# Fitting a helical minibinder to a ProQ/FinO protein

How does a small protein hold on to a surface crowded with long, flexible, charged side chains? This site on a ProQ/FinO family protein from Morganellaceae mixes lysines and arginines with nonpolar patches, across both helices and loops. A binder must make up for the water it displaces from each.

The target sequence is: MTRPILTLKKKSMAAEPLAREATKSARTKRSQEASKQSKKKNKADAHAKKKQYRIDRIAKHWTIFNEPEAKPLMIGIKEVMIAEVKDKGLDIPESHIKQGLRSYISRKTYLKALTLGGNRFDMNGRPKGEITPQQQALAKQMLVEWAKKKQQHK

The starting binder, 89 residues long, meets it with two helices: SEADRLMARVRRLQRRINELEREDDRLKDIRNIYQDRAAYARRTDPARYRELMRQARETNRQIAAVENMIDFLEMELWDTQDDLTMLLI

Backbone model:
Amino acid sequence: MTRPILTLKKKSMAAEPLAREATKSARTKRSQEASKQSKKKNKADAHAKKKQYRIDRIAKHWTIFNEPEAKPLMIGIKEVMIAEVKDKGLDIPESHIKQGLRSYISRKTYLKALTLGGNRFDMNGRPKGEITPQQQALAKQMLVEWAKKKQQHK
Amino acid sequence: SEADRLMARVRRLQRRINELEREDDRLKDIRNIYQDRAAYARRTDPARYRELMRQARETNRQIAAVENMIDFLEMELWDTQDDLTMLLI
Repeated sequence: MTRPILTLKKKSMAAEPLAREATKSARTKRSQEASKQSKKKNKADAHAKKKQYRIDRIAKHWTIFNEPEAKPLMIGIKEVMIAEVKDKGLDIPESHIKQGLRSYISRKTYLKALTLGGNRFDMNGRPKGEITPQQQALAKQMLVEWAKKKQQHK
Repeated sequence: SEADRLMARVRRLQRRINELEREDDRLKDIRNIYQDRAAYARRTDPARYRELMRQARETNRQIAAVENMIDFLEMELWDTQDDLTMLLI
């Protein structure tokens, strides 16, 4: 996607005097804020649906991705999945595996699962490795950073 | 580390988005003032009405540019967060 160019001239000189005169009615501000929150929610919902669609495509072949609770995945799971596709002739391109895995592990529920520590699993649900203390700490740090963006509006 | 670099980028993107959201709010307030004044002048001062509506349209163009940049940066933020999560796979 082409990077948009934002050329904000240094705050229009006409706009600065009018900013001091701004009259904020409570109704107008509530309406503007409600519309802004609705647009943000709609964008977040569309993003989540795209992620789920990508997860559903890999879940056709490996039911672990369709389980209600997210499971931490083994290191190197992409390569093992690709090898199984070749070995069994599964009808799924490598790009769908990459997109599906990226979508699965980028969910908040997956990040939360990492914070609990414990085992990682292969695509058949068998234990394959563990979450390291460093990975657990990074997951916790990311959850904190994720929560801060909601509070930045205040 | 790569994680540190990505976390710093997430914070930078969040700060820039917050700055632009505040600018969006300010511009909408200014546009509303222009539109309210134009409505008051519509019948009694047609030249003033046209000038105020011109200023409202210019402010709307600035709002659209700010909102387009916010949309772009939010996509960058989501991609950066995904990249950070990929370090944990």

Nothing here is measured at the bench: all structures and effects on binding are computed. Each round is compared with the incumbent, the best design so far.

## 1. M7L+W78S+T85F

Is M7L+W78S+T85F predicted to be a stronger or a weaker binder than the start? A weaker one.

Originally, Met7 on binder helix 1 lies against target Gln141, Met142 and Glu145. On helix 2, Trp78 meets target Lys43 and His47, and Thr85 meets target Ile105 and Ser106. The variant cannot be placed reliably. Lost aromatic surface at 78 or crowding at 85 could be responsible, but the substitutions are not separated.

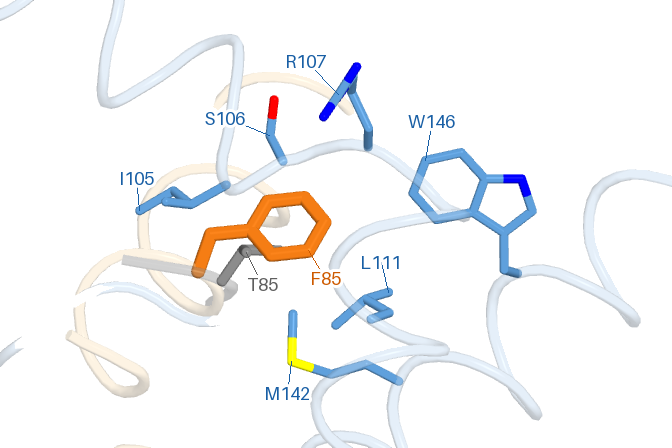
T85F near target Ile105 and Ser106, with the old side chain gray, the new one orange and target residues blue. In every panel, a dashed line is a polar contact in that particular model; the text follows the consensus of the predictions, so the two can differ.

## 2. Q62N

Does predicted binding go up, go down or stay flat after Q62N? It stays flat.

Shortening this helix 2 amide trades a glancing contact with target Ser12 for packing against target Leu8. Other nonpolar contacts come and go, and the start remains the incumbent.

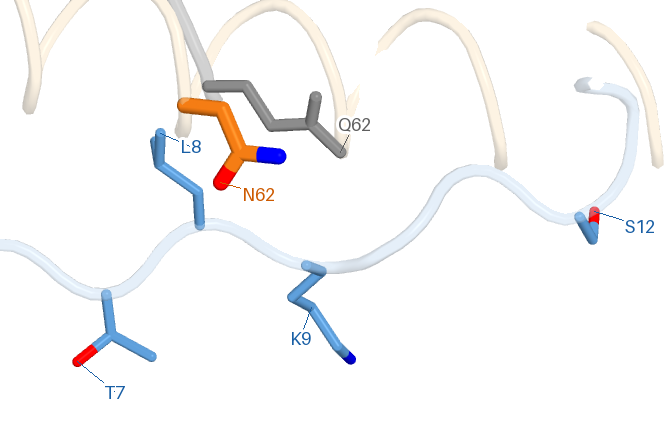
Q62N with target Leu8 and Ser12.

## 3. Y34L

Is Y34L likely to make the binder stickier? No, binding is predicted to be unchanged.

Tyr34 on helix 1 rests against target Leu18, whereas leucine finds no lasting partner. The ring's contact apparently contributes little, and the substitution is not kept.

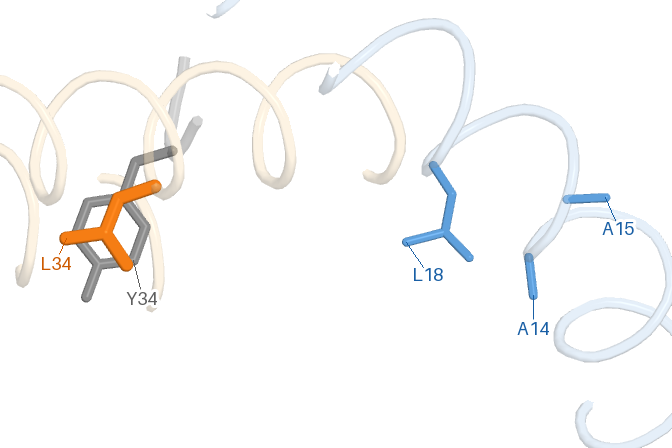
Y34L with target Ala14, Ala15 and Leu18.

## 4. Y34F

Would Y34F bind better or worse than the incumbent? About the same, by prediction.

Phenylalanine keeps the ring and drops the hydroxyl, yet it also loses target Leu18. That contact again looks dispensable, and the incumbent stands.

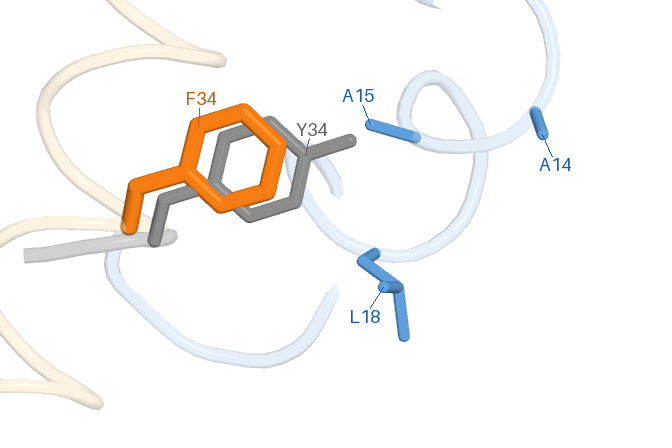
Y34F beside target Ala15 and Leu18.

## 5. D82Y+D83R+M86E

Which better describes D82Y+D83R+M86E, a stronger predicted binder or a weaker one? A weaker one.

Near the end of helix 2, Asp82 and Asp83 form salt bridges with target Arg102, while Met86 touches that arginine and target Ile105. The variant has no dependable binding geometry. Removing both aspartates and adding a positive charge plausibly spoils the match with Arg102, though this round cannot assign individual blame.

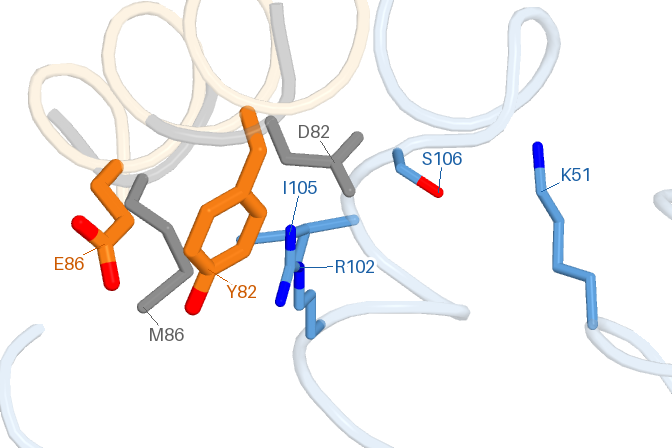
D82Y and M86E with target Arg102, Ile105 and Ser106.

## 6. E21D

Up, down or flat: where does computed binding go with E21D? Up.

Glu21 on helix 1 pairs with target Lys40. Aspartate, one methylene shorter, pairs with target Lys36 instead, and binder Asp24 joins it. Gathering acids around this lysine may outweigh the new proximity of binder Asp25 to the like-charged target Glu33. This variant becomes the incumbent.

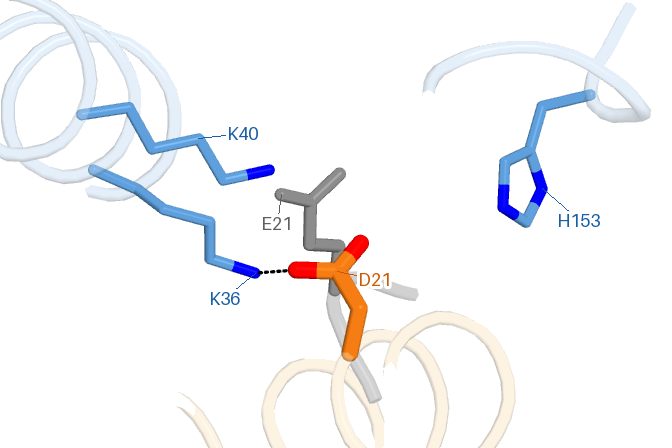
E21D with target Lys36 and Lys40.

## 7. D25W

Should we expect D25W to make the binder stickier? No, it is predicted to be less sticky.

Tryptophan on helix 1 spreads over target Gln32, Glu33 and Lys36. It removes the repulsion between Asp25 and Glu33, but also the salt bridge to Lys36. The charge pair seems worth more than the added surface, so Asp25 stays.

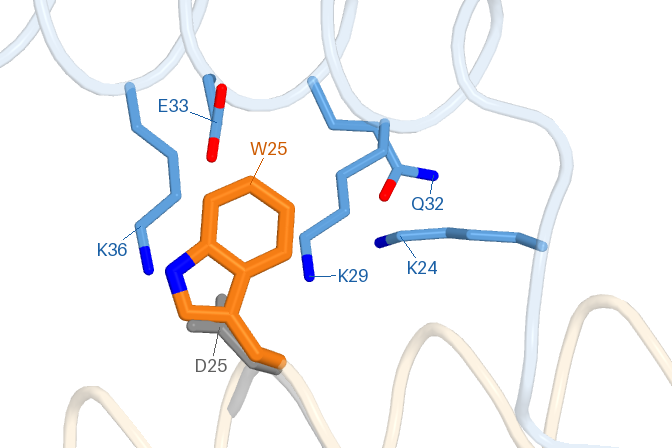
D25W near target Gln32, Glu33 and Lys36, with the old binder laid onto the new pose.

## 8. I30V

Does I30V bind better or worse in the model? Neither; it is about the same.

In the incumbent, Ile30 on helix 1 has no consistent partner, and valine only grazes target Ala15. Trimming a methyl group here apparently matters little, and isoleucine remains.

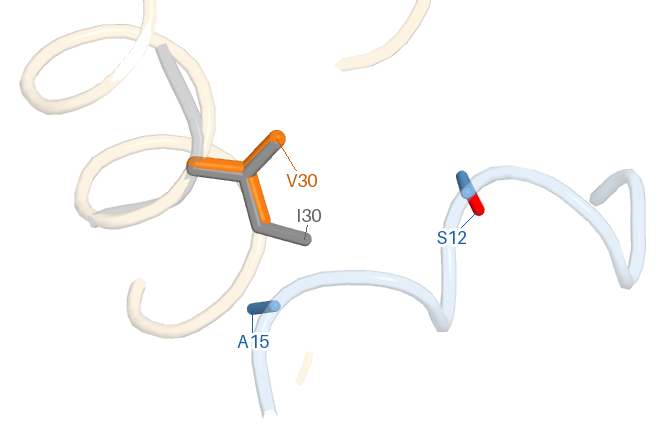
I30V near target Ser12 and Ala15, with the old binder superimposed on the new pose.

## 9. D82Y

Is D82Y alone expected to give a stronger or a weaker binder? A far weaker one.

Asp82 both lies against target Arg102 and pairs with its charge. With tyrosine, no reliable complex emerges. This isolates position 82 as sensitive, although lost charge and added bulk could each be the cause.

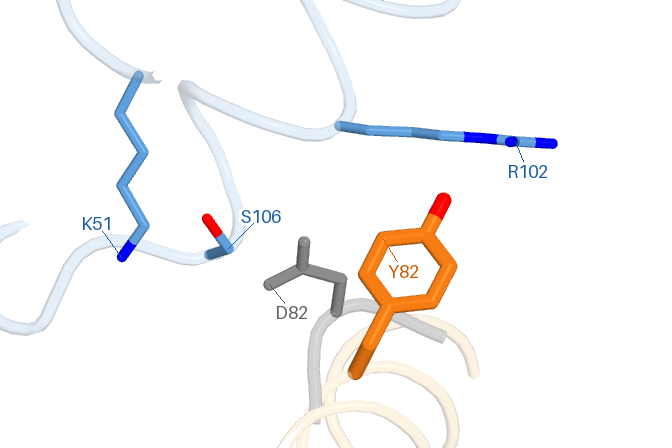
D82Y with target Lys51, Arg102 and Ser106.

## 10. A3L

Does modelled binding rise, fall or hold after A3L? It falls.

At the start of helix 1, either residue touches target Leu138. With leucine, however, binder Met7 loses target Gln141 and Met142, and binder Arg11 loses its salt bridge to target Glu145. The larger side chain may prop this end of the helix away, and Ala3 is retained.

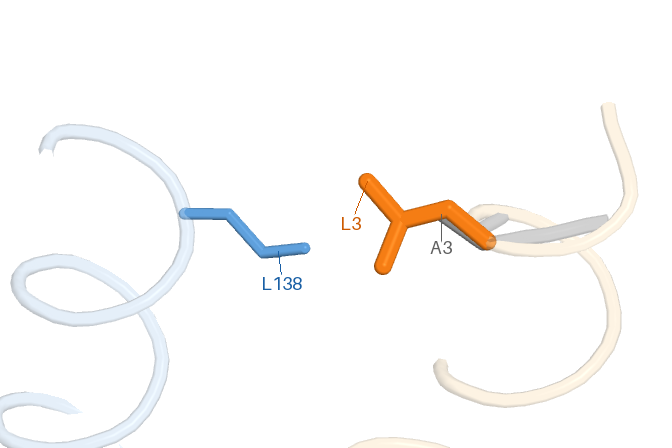
A3L beside target Leu138, with the old binder overlaid on the new pose.

## 11. T85A

Is T85A likely to make the binder stickier? Yes, it is predicted to be far stickier.

Thr85 touches target Ser106 and Met142, while alanine settles against target Ile105 and Ser106. Farther away, binder Asp36 gains a salt bridge to target Lys24. Alanine is smaller, favors helices and has no hydroxyl to strip of water, so it may seat helix 2 more comfortably. The incumbent now carries E21D+T85A.

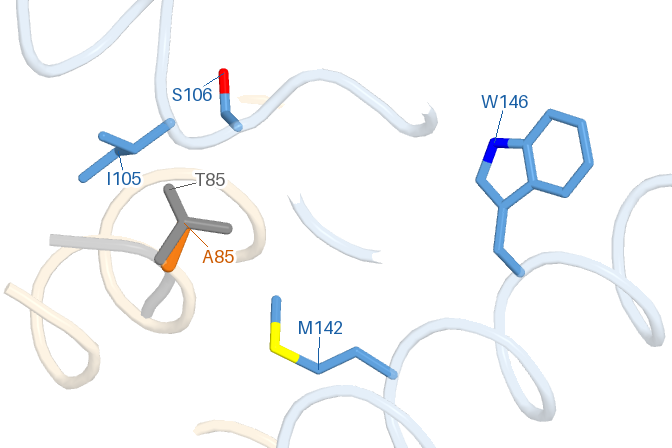
T85A among target Ile105, Ser106, Met142 and Trp146.

## 12. Y40R+E74Q+M86E

Would Y40R+E74Q+M86E bind better or worse than the incumbent? Better, the prediction says.

On helix 1, Tyr40 rests against target Arg20, and its replacement brings like charges together. On helix 2, Gln74 gives up a salt bridge to target Lys43. Glu86 loses methionine's contact with target Ile105 but adds a salt bridge to target Arg102. That pairing looks the most helpful, yet no variant tests it alone. All three substitutions are carried forward.

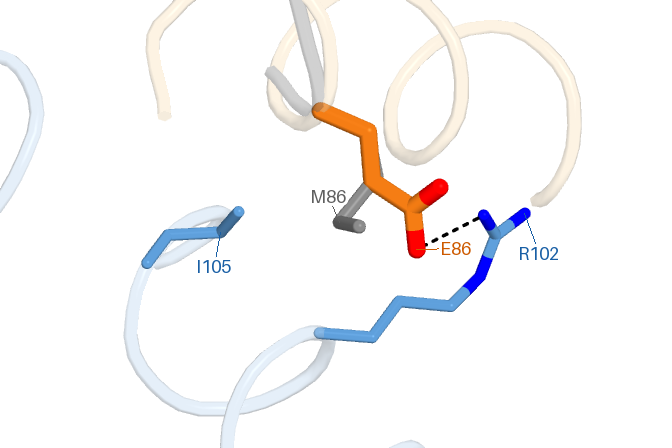
M86E with target Arg102 and Ile105.

## 13. I30R

Does I30R make a stronger or a weaker binder? Neither; it is computed to bind equivalently.

Ile30 now lies against Lys11 and Met13 in a target loop, whereas arginine holds no steady contact. Binder Met69 and Phe72 also lose contacts near the target's N-terminus, with no evident cost. The incumbent stays.

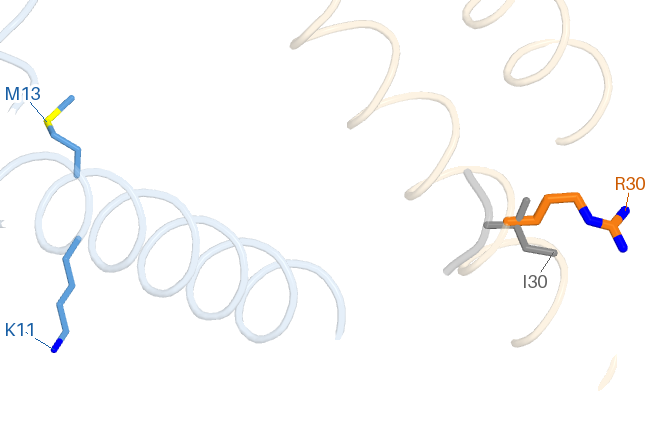
I30R with target Lys11 and Met13.

## 14. D79N+Q81R+D83E

Is predicted binding up, down or flat after D79N+Q81R+D83E? Flat.

On helix 2, Asn79 keeps a backbone hydrogen bond with target Arg102 but loses the salt bridge, and Glu83 only brushes the arginine that Asp83 pairs with. Arg81, like glutamine, lies against target Trp146. The binder shifts position, and its remaining Asp82 and Glu86 may suffice for Arg102. None of these substitutions is adopted.

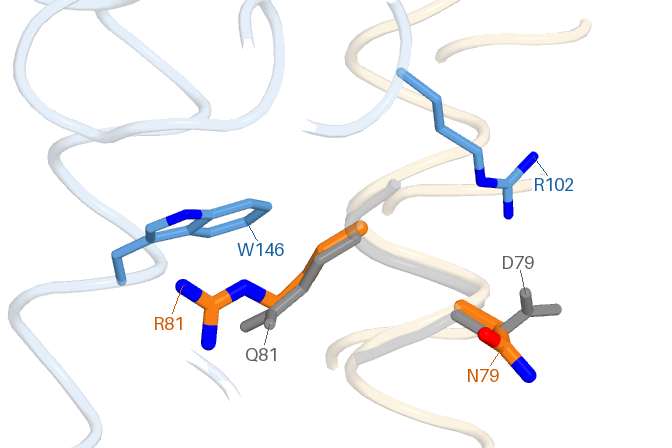
Q81R and D79N with target Arg102 and Trp146.

## 15. Y34Q

Will Y34Q make the binder stickier? No, expected binding is unchanged.

Tyr34 now forms a hydrogen bond to the backbone of target Ser12, which glutamine does not maintain. Water may readily replace such a bond to a loop. Tyrosine is kept.

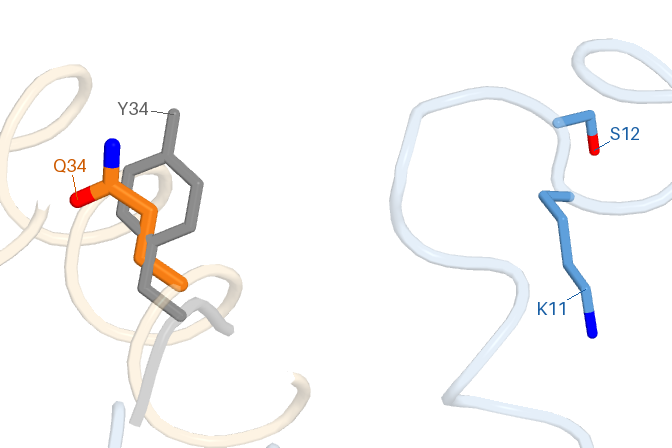
Y34Q with target Lys11 and Ser12.

## 16. K28L+Q81K+L84A

Would K28L+Q81K+L84A bind better or worse? The model puts it about level with the incumbent.

On helix 1, Leu28 leans on target Lys36, which lysine only skims. On helix 2, Lys81 keeps the contact with target Trp146, and Ala84 retains target Met142 while also reaching Trp146. The added contacts do not explain the level result, and the incumbent holds.

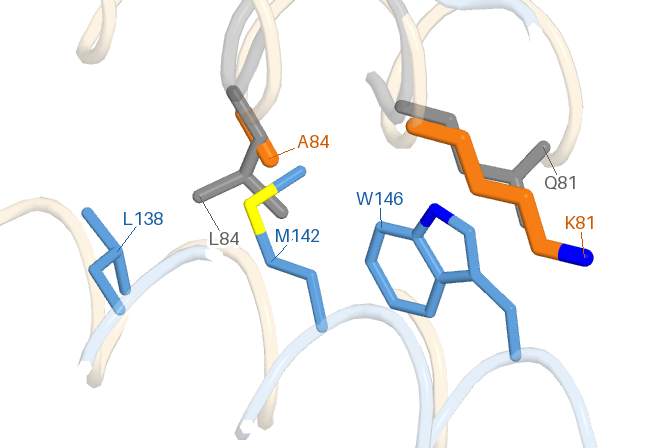
Q81K and L84A with target Leu138, Met142 and Trp146.

## What this target wants

The best design carries E21D+Y40R+E74Q+T85A+M86E and is predicted to bind far better than the start.

Its sequence is: SEADRLMARVRRLQRRINELDREDDRLKDIRNIYQDRAARARRTDPARYRELMRQARETNRQIAAVENMIDFLQMELWDTQDDLAELLI

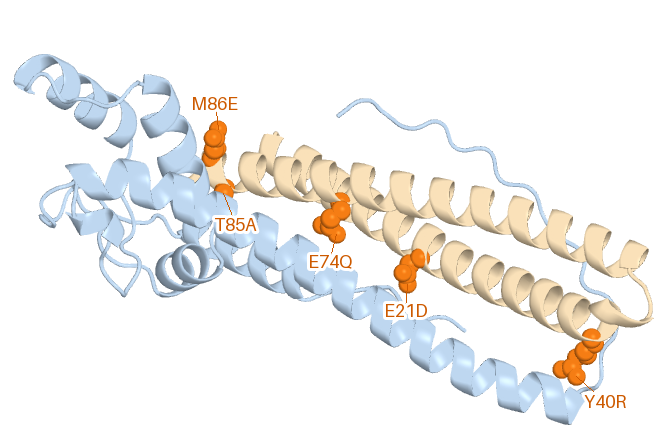
The final complex, with the target pale blue, the binder pale orange and side chains that differ from the start as orange spheres.

The predictions favor two acidic patches on the binder. On helix 1, Asp21, Asp24 and Asp25 gather around target Lys36. On helix 2, Asp79, Asp82, Asp83 and Glu86 surround target Arg102, with the clearest evidence for Asp82.

They also favor small side chains where helices meet: Ala85 against target Ile105 and Ser106, and Ala3 against target Leu138. Binder Met7, Trp78, Leu88 and Ile89 supply nonpolar contacts, though none is tested alone. Binder positions 30, 34 and 62 tolerate the substitutions tried.

What the predictions discourage is trading the salt bridges at binder positions 25 or 82 for aromatic rings, or adding bulk at 3 or 85.